The starting design is a nanobody that lays its CDR3 across the strands of its target, a VOC family protein from Algiphilus, while CDR1 and CDR2 hold a neighbouring loop.

Target sequence: MSGIGIDGVRQIAVTVSDLDRAVHFYADVLGMDLRFRNEKLAFFDCGTTRLLLALKGQDDADGIVLYFEVADIFTAVDTLRDSGIAIEKEPACLARMAGRAMWVSFFRDSEGALAALIAEHADDGGTDAPDAA

Starting nanobody: QVQLQESGGGLVQAGGSLRLSCAASGRTFSIDSMGWFRQAPGKEREFVAAVDWSSGSTYNADSVKGRFTISRDNAKNTVSLQMNSLKPEDTAVYYCAAIVLLKGYFNYYYYWGQGTQVTVSS

Structure prediction before any mutation:
Amino acid sequence: MSGIGIDGVRQIAVTVSDLDRAVHFYADVLGMDLRFRNEKLAFFDCGTTRLLLALKGQDDADGIVLYFEVADIFTAVDTLRDSGIAIEKEPACLARMAGRAMWVSFFRDSEGALAALIAEHADDGGTDAPDAA
Amino acid sequence: QVQLQESGGGLVQAGGSLRLSCAASGRTFSIDSMGWFRQAPGKEREFVAAVDWSSGSTYNADSVKGRFTISRDNAKNTVSLQMNSLKPEDTAVYYCAAIVLLKGYFNYYYYWGQGTQVTVSS
Repeated sequence: MSGIGIDGVRQIAVTVSDLDRAVHFYADVLGMDLRFRNEKLAFFDCGTTRLLLALKGQDDADGIVLYFEVADIFTAVDTLRDSGIAIEKEPACLARMAGRAMWVSFFRDSEGALAALIAEHADDGGTDAPDAA
Repeated sequence: QVQLQESGGGLVQAGGSLRLSCAASGRTFSIDSMGWFRQAPGKEREFVAAVDWSSGSTYNADSVKGRFTISRDNAKNTVSLQMNSLKPEDTAVYYCAAIVLLKGYFNYYYYWGQGTQVTVSS
């Protein structure tokens, strides 16, 4: 197996200490298109890559998390596992819209930094969020 | 799961007002925030407003700032959108969303309502 078939970086998550300040910088100073925000997260489009700003203290990671796009997250996770990589979070569906479903899984790289796989699959008809625990 | 029921859409003249409402049922204790999105024909669904369920903090898209007010009633698990000074460009299907924080995934899961049509005539 010559790899897991990474097609690009689909999302970049950046942990920030002050979300209002960060949203001002990316939206107003840099002129990026704010697609959604609430108190804890903000999303911006940057070409085909999504920039996510996450308020510190909401997740286990700090700094930057790269989400690598693959065609089939389940095959990719199996390949990583077969190579001895511990899967930190099993694939879970994070969004469903218009017959498509977005799946994400997390692993640790050689430096111990959190990294993710992301894939779009056909909607399986599910209606529930994954367990948050 | 969470189920959402919108109401309050309709036809209104430019400059007028409408109030949309959305009731949530099911596993509502997991809701982190609720909000409104809208989609005009041929366009992508766009963010309108959100309210944090615990703190009550609100956020509006620039296009509706000063004209739309989102509010919540936690006891009834409802969110409302007061839309004032309506313009023809506000014409769209408005969708209620219940937003669950996916801790550990840097993302939200969205539950969507069926949508309610708002038409603003000139």

Numbering runs sequentially along each chain. The binder's Phe37, Phe47, Ile99 and Tyr108 gather around target Phe36, and its Asp32, Ser33, Asp52, Ser55 and Tyr59 meet the target loop from Asn38 to Lys40. In CDR3, binder Phe106 rests on target Ala13, Leu52 and Val65, while binder Tyr109 and Tyr111 reach the target's tail around Asp128. All structures and binding changes here are computed, not measured.

Round 1 mutates Tyr108 to Pro in CDR3, which is expected to strengthen the complex. The tyrosine lay against target Phe36, Asn38 and Leu41, hydrogen-bonding to Asn38; the proline settles on target Leu41 and Phe43. Binder Leu101 now reaches target Lys40 and Leu41, and binder Asn107 bonds to target Gln11, so the compact ring probably lets its neighbours seat better. This becomes the incumbent, the design that further mutations build on.

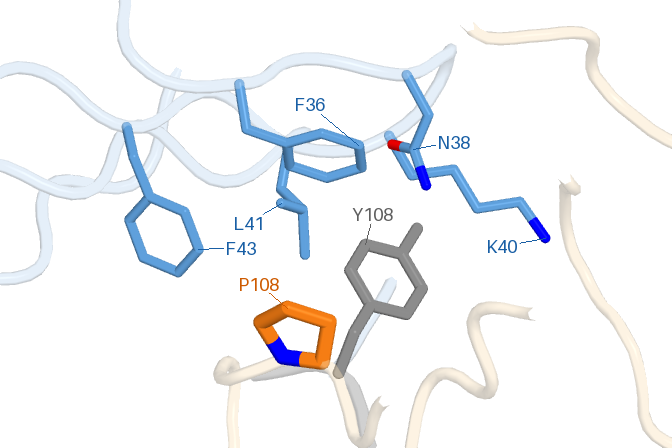
Tyr108 to Pro, with the old side chain gray, the new one orange, and target Phe36, Asn38, Leu41 and Phe43 blue. Each close-up shows one of several predicted models, with close polar atoms joined by dashes; only those that persist from model to model count as bonds in the text.

Round 2 brings Ser33 to His, Ser55 to Asn, Tyr105 to Glu and Tyr109 to Leu, after which predicted binding is severely impaired. The serines bonded to target Asn38 and Glu39, and both tyrosines covered target Leu94. No reliable pose emerges, so the damage cannot be apportioned.

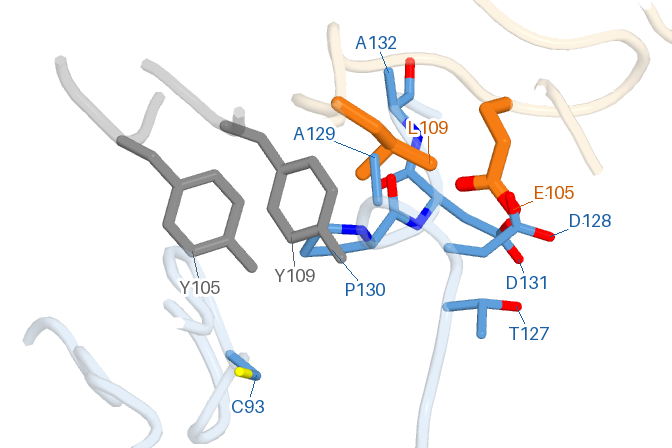
Tyr105 to Glu and Tyr109 to Leu, overlaid on the earlier pose near target Cys93 and Pro130.

In round 3, the model says Asp32 to Trp, Leu101 to Thr, Tyr109 to Gln and Tyr110 to Phe greatly weaken the interface. Losing Asp32's salt bridge to target Lys40 and making two packing residues more polar could both hurt, though the variant's placement is uncertain.

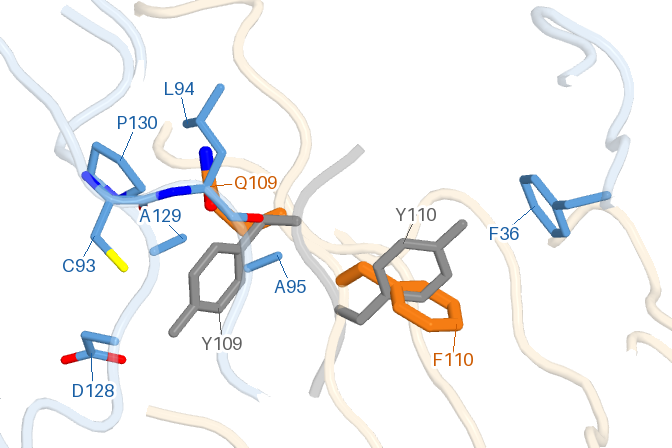
Tyr109 to Gln and Tyr110 to Phe, overlaid on the earlier pose near target Phe36 and Leu94.

The round 4 variant, Tyr59 to Asn with Phe106 to Ile, is predicted to bind far more weakly than the incumbent. Tyr59 in CDR2 spanned target Arg37 to Glu39, and binder Phe106 covered the hydrophobic patch around target Val65. Both rings go at once, leaving no trustworthy pose to interpret.

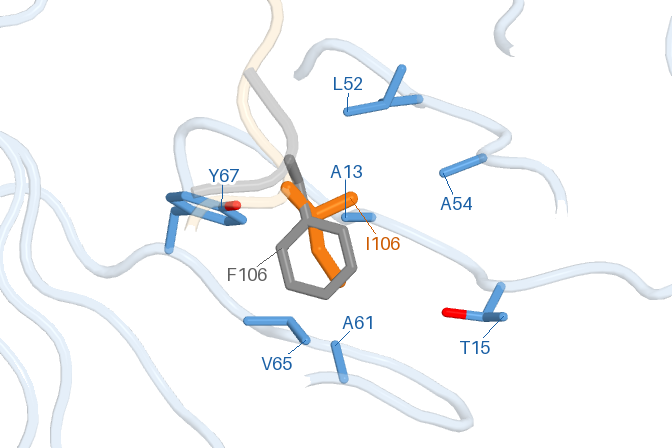
Phe106 to Ile, beside target Ala13, Leu52 and Val65.

Round 5 pairs Tyr59 to Ser with Pro108 to Gln and is expected to weaken the complex sharply. The new contacts are unclear, but serine offers little surface to target Arg37, and polar glutamine seems a poor partner for target Leu41 and Phe43.

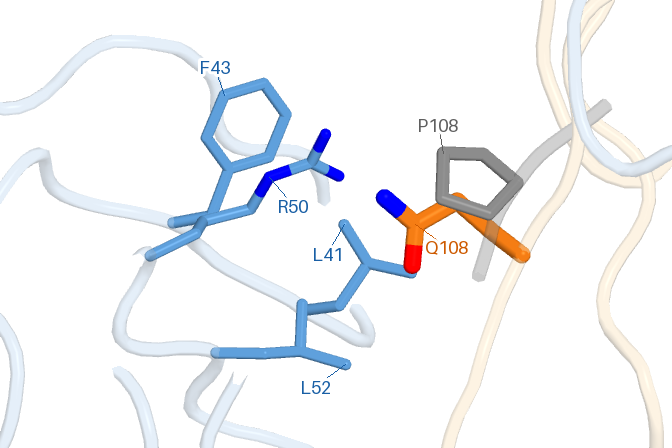
Pro108 to Gln, beside target Leu41 and Phe43.

Following Tyr109 to Phe and Tyr111 to Thr in round 6, computed binding falls steeply. Tyr109 hydrogen-bonded to target Arg96, and Tyr111 to target Asp128 and Ala129. The hold on the tail may suffer, but without a dependable pose that is conjecture.

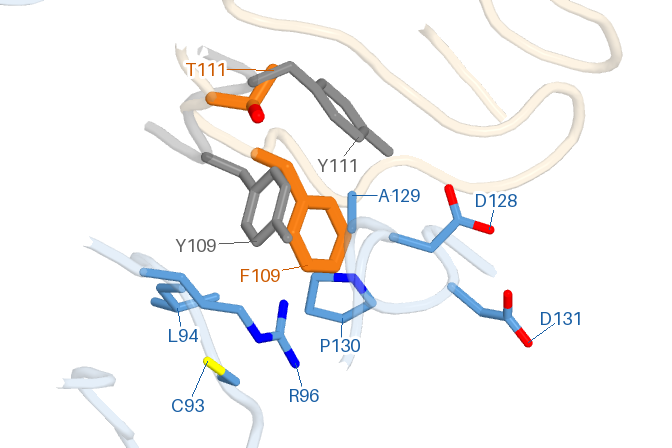
Tyr109 to Phe and Tyr111 to Thr, overlaid on the earlier pose near target Arg96 and Asp128.

Round 7 changes only Ser33 to Asp in CDR1, and the modelled interface is much weaker. Serine's hydrogen bond to target Asn38 gives way to contact with target Phe36. The pose shifts, parting binder Asp52 and Ser55 from target Glu39 and binder Gln1 from target Asp128. Another carboxylate is plausibly unwelcome beside an aromatic ring and an already acidic region.

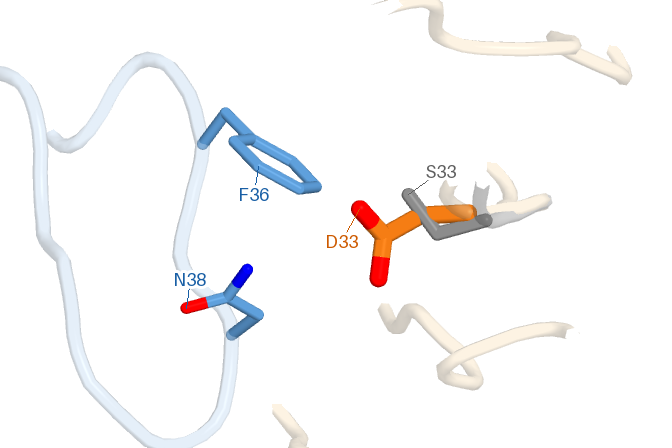
Ser33 to Asp near target Phe36 and Asn38, with the old binder overlaid on the new pose.

Round 8's variant, with Tyr59 to Ala, Gly104 to Asn, Phe106 to Asn and Tyr109 to Leu, is a far weaker binder by prediction. It cannot be placed with confidence. Three packing rings disappear, and an amide would presumably suit the patch at target Ala13 and Val65 poorly.

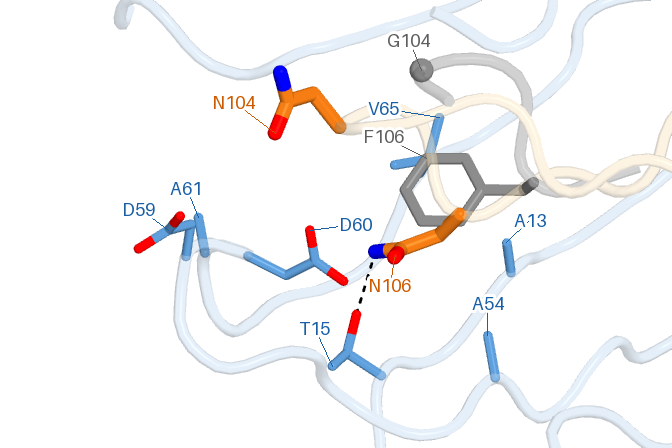
Phe106 to Asn and Gly104 to Asn, beside target Ala13, Asp59 and Val65.

Gly104 to Arg, in round 9, is expected to weaken the complex. This CDR3 glycine bonded through its backbone to target Asp59. Arginine instead forms a salt bridge with target Glu88, but approaches the like-charged target Arg108. Binder Tyr105 also leaves target Ala92 and Leu94, so the new ion pair apparently fails to repay the disruption.

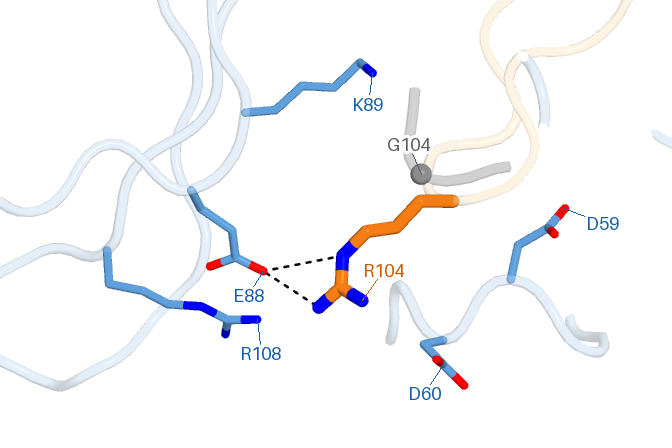
Gly104 to Arg, beside target Asp59, Glu88 and Arg108.

After Asp32 to Ser and Tyr111 to His in round 10, predicted binding is badly impaired, with no settled pose. Serine cannot keep the salt bridge to target Lys40, and histidine may not reproduce tyrosine's bonds to the target's tail. Either could be responsible.

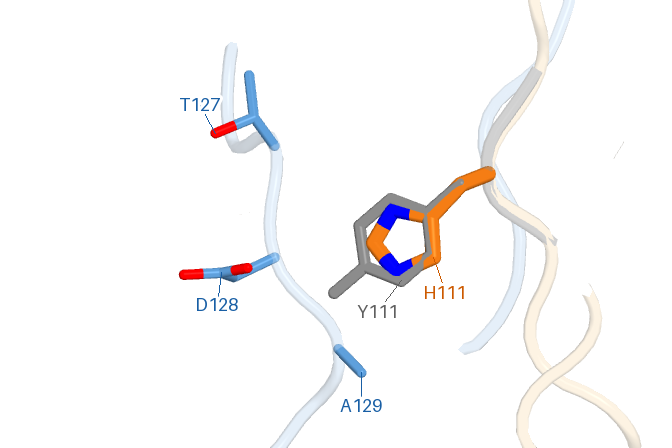
Tyr111 to His, overlaid on the earlier pose near target Asp128 and Ala129.

In round 11, the model finds that Val100 to Arg and Tyr110 to Phe, both in CDR3, strengthen the interface. Valine had no lasting contact, whereas the longer arginine reaches target Ala129 in the acidic tail. Tyr110 only grazed target Phe36; phenylalanine sits against it. Binder Phe106 meanwhile trades target Leu52 and Ala54 for Leu114 and a backbone bond to Asp59. The mutations share the credit and join Pro108 in the incumbent.

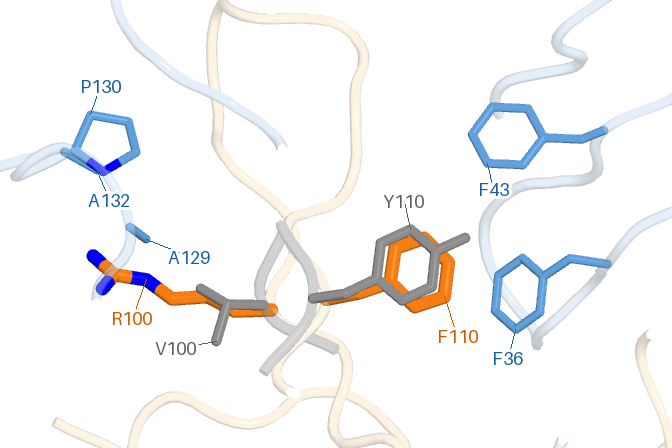
Tyr110 to Phe and Val100 to Arg, beside target Phe36, Phe43 and Ala129.

The round 12 variant, Ser33 to Asp with Tyr109 to Phe, is computed to bind much less well than the incumbent. Phe109 keeps target Leu94 but loses the bonds to target Arg96 and Asp128. Asp33, already harmful alone, does bond to target Asn38 here, which suggests that its problem goes beyond one missing hydrogen bond.

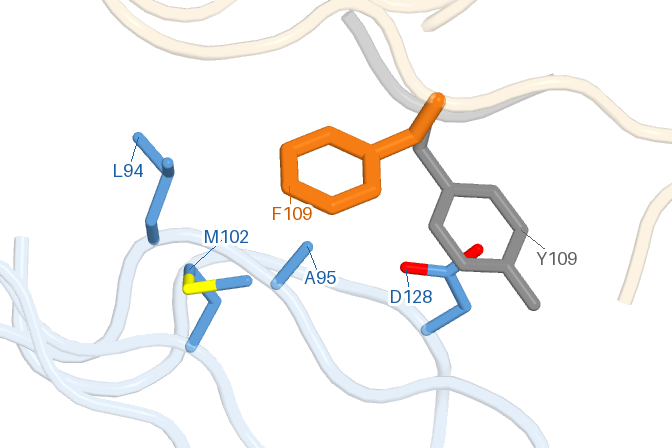
Tyr109 to Phe near target Leu94 and Ala95, with the old binder overlaid on the new pose.

Round 13 combines Ser55 to Gly with Gly104 to Tyr and is expected to leave binding about the same. The old residues' bonds to target Glu39 and Asp59 vanish, while the new ring covers target Lys89, Ala92 and Phe106, partly replacing the contacts of binder Tyr105. Gains and losses seem to cancel, and the incumbent stays.

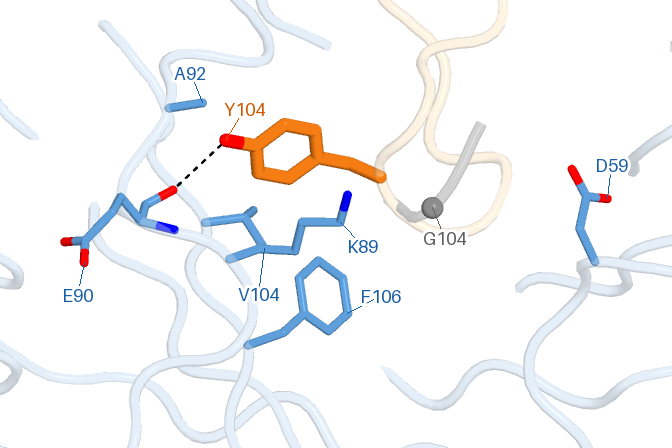
Gly104 to Tyr, beside target Lys89, Ala92 and Phe106.

Following Ser33 to Asn, Asp52 to His, Tyr59 to Asp and Leu101 to Phe in round 14, modelled binding drops drastically. All four positions touched the target's Asn38 to Lys40 loop. No convincing pose results, but removing a salt bridge to target Lys40 and placing an acid by target Glu39 are likely liabilities.

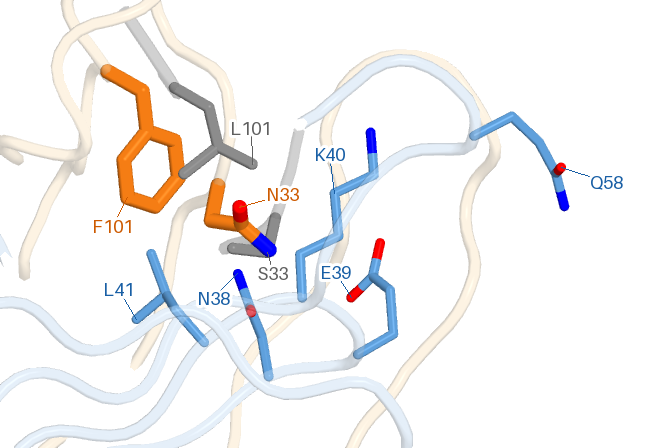
Leu101 to Phe and Ser33 to Asn, beside target Asn38, Lys40 and Leu41.

For round 15, the model says Tyr59 to Asn and Gly104 to Asn weaken the interface. Asn59 hydrogen-bonds to target Arg37 but no longer covers target Asn38 and Glu39. Asn104 merely brushes the surface, and the backbone bonds from binder residues 104 to 106 to target Asp59 are lost. Both sites may contribute.

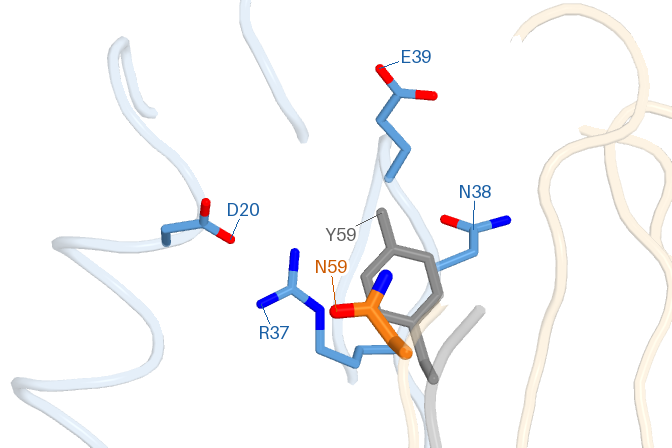
Tyr59 to Asn, beside target Arg37, Asn38 and Glu39.

The round 16 variant, with Leu102 to Ile, Phe106 to Leu, Tyr109 to Phe and Tyr111 to Arg, is predicted to bind more strongly than the incumbent. Ile102 keeps target Pro130 but releases Leu94, and Leu106 still covers target Ala13, Ala61 and Val65. Phe109 gives up tyrosine's hydrogen bonds and lies along target Ala92 to Leu94, while Arg111 hardly reaches the tail. Binder Lys103 gains a salt bridge to target Asp60, and binder Tyr105 swaps its bonds to target Asp59 and Tyr67 for one to the Glu90 backbone. The gain may reflect CDR3 resettling as a whole, and all four mutations are kept.

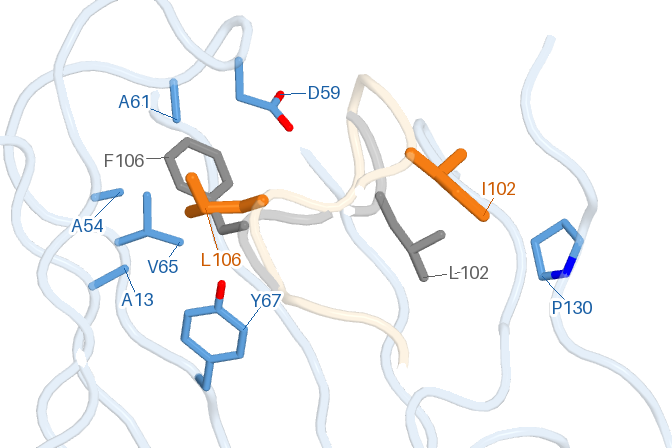
Phe106 to Leu and Leu102 to Ile, beside target Ala13, Val65 and Pro130.

That design is the best overall, carrying Arg100, Ile102, Leu106, Pro108, Phe109, Phe110 and Arg111, all in CDR3. Its interface is confidently modelled, and its predicted binding is far better than the starting design's.

Final nanobody: QVQLQESGGGLVQAGGSLRLSCAASGRTFSIDSMGWFRQAPGKEREFVAAVDWSSGSTYNADSVKGRFTISRDNAKNTVSLQMNSLKPEDTAVYYCAAIRLIKGYLNPFFRWGQGTQVTVSS

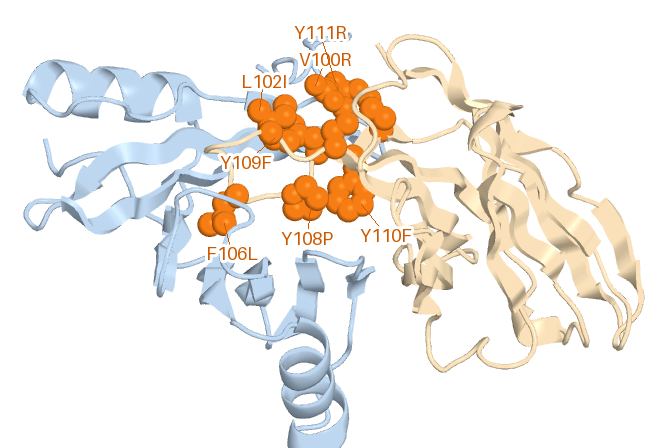
The whole final complex, with the target pale blue, the binder pale orange and side chains that differ from the start as orange spheres.

The predictions favour a binder that preserves its grip on the target's Asn38 to Lys40 loop: acids at binder positions 32 and 52 for the lysine, a small neutral serine at 33, and a broad tyrosine at 59. Over the strands they favour nonpolar side chains, with proline at 108 against target Leu41 and Phe43, phenylalanines at 37, 47 and 110 around target Phe36, leucine or phenylalanine at 106, and rings at 105 and 109. The hydroxyl at 109 is dispensable in at least one combination. Around the edge, the best design pairs binder Arg100 with target Asp131 and binder Lys103 with target Asp60, and keeps Gly104 bonded to target Asp59.

The clearest things to avoid are aspartate at binder position 33 and arginine at 104, each predicted to hurt on its own. Removing Asp32, shrinking Tyr59 or putting polar residues into CDR3's hydrophobic contacts also looks unfavourable, though that evidence comes only from combined mutations.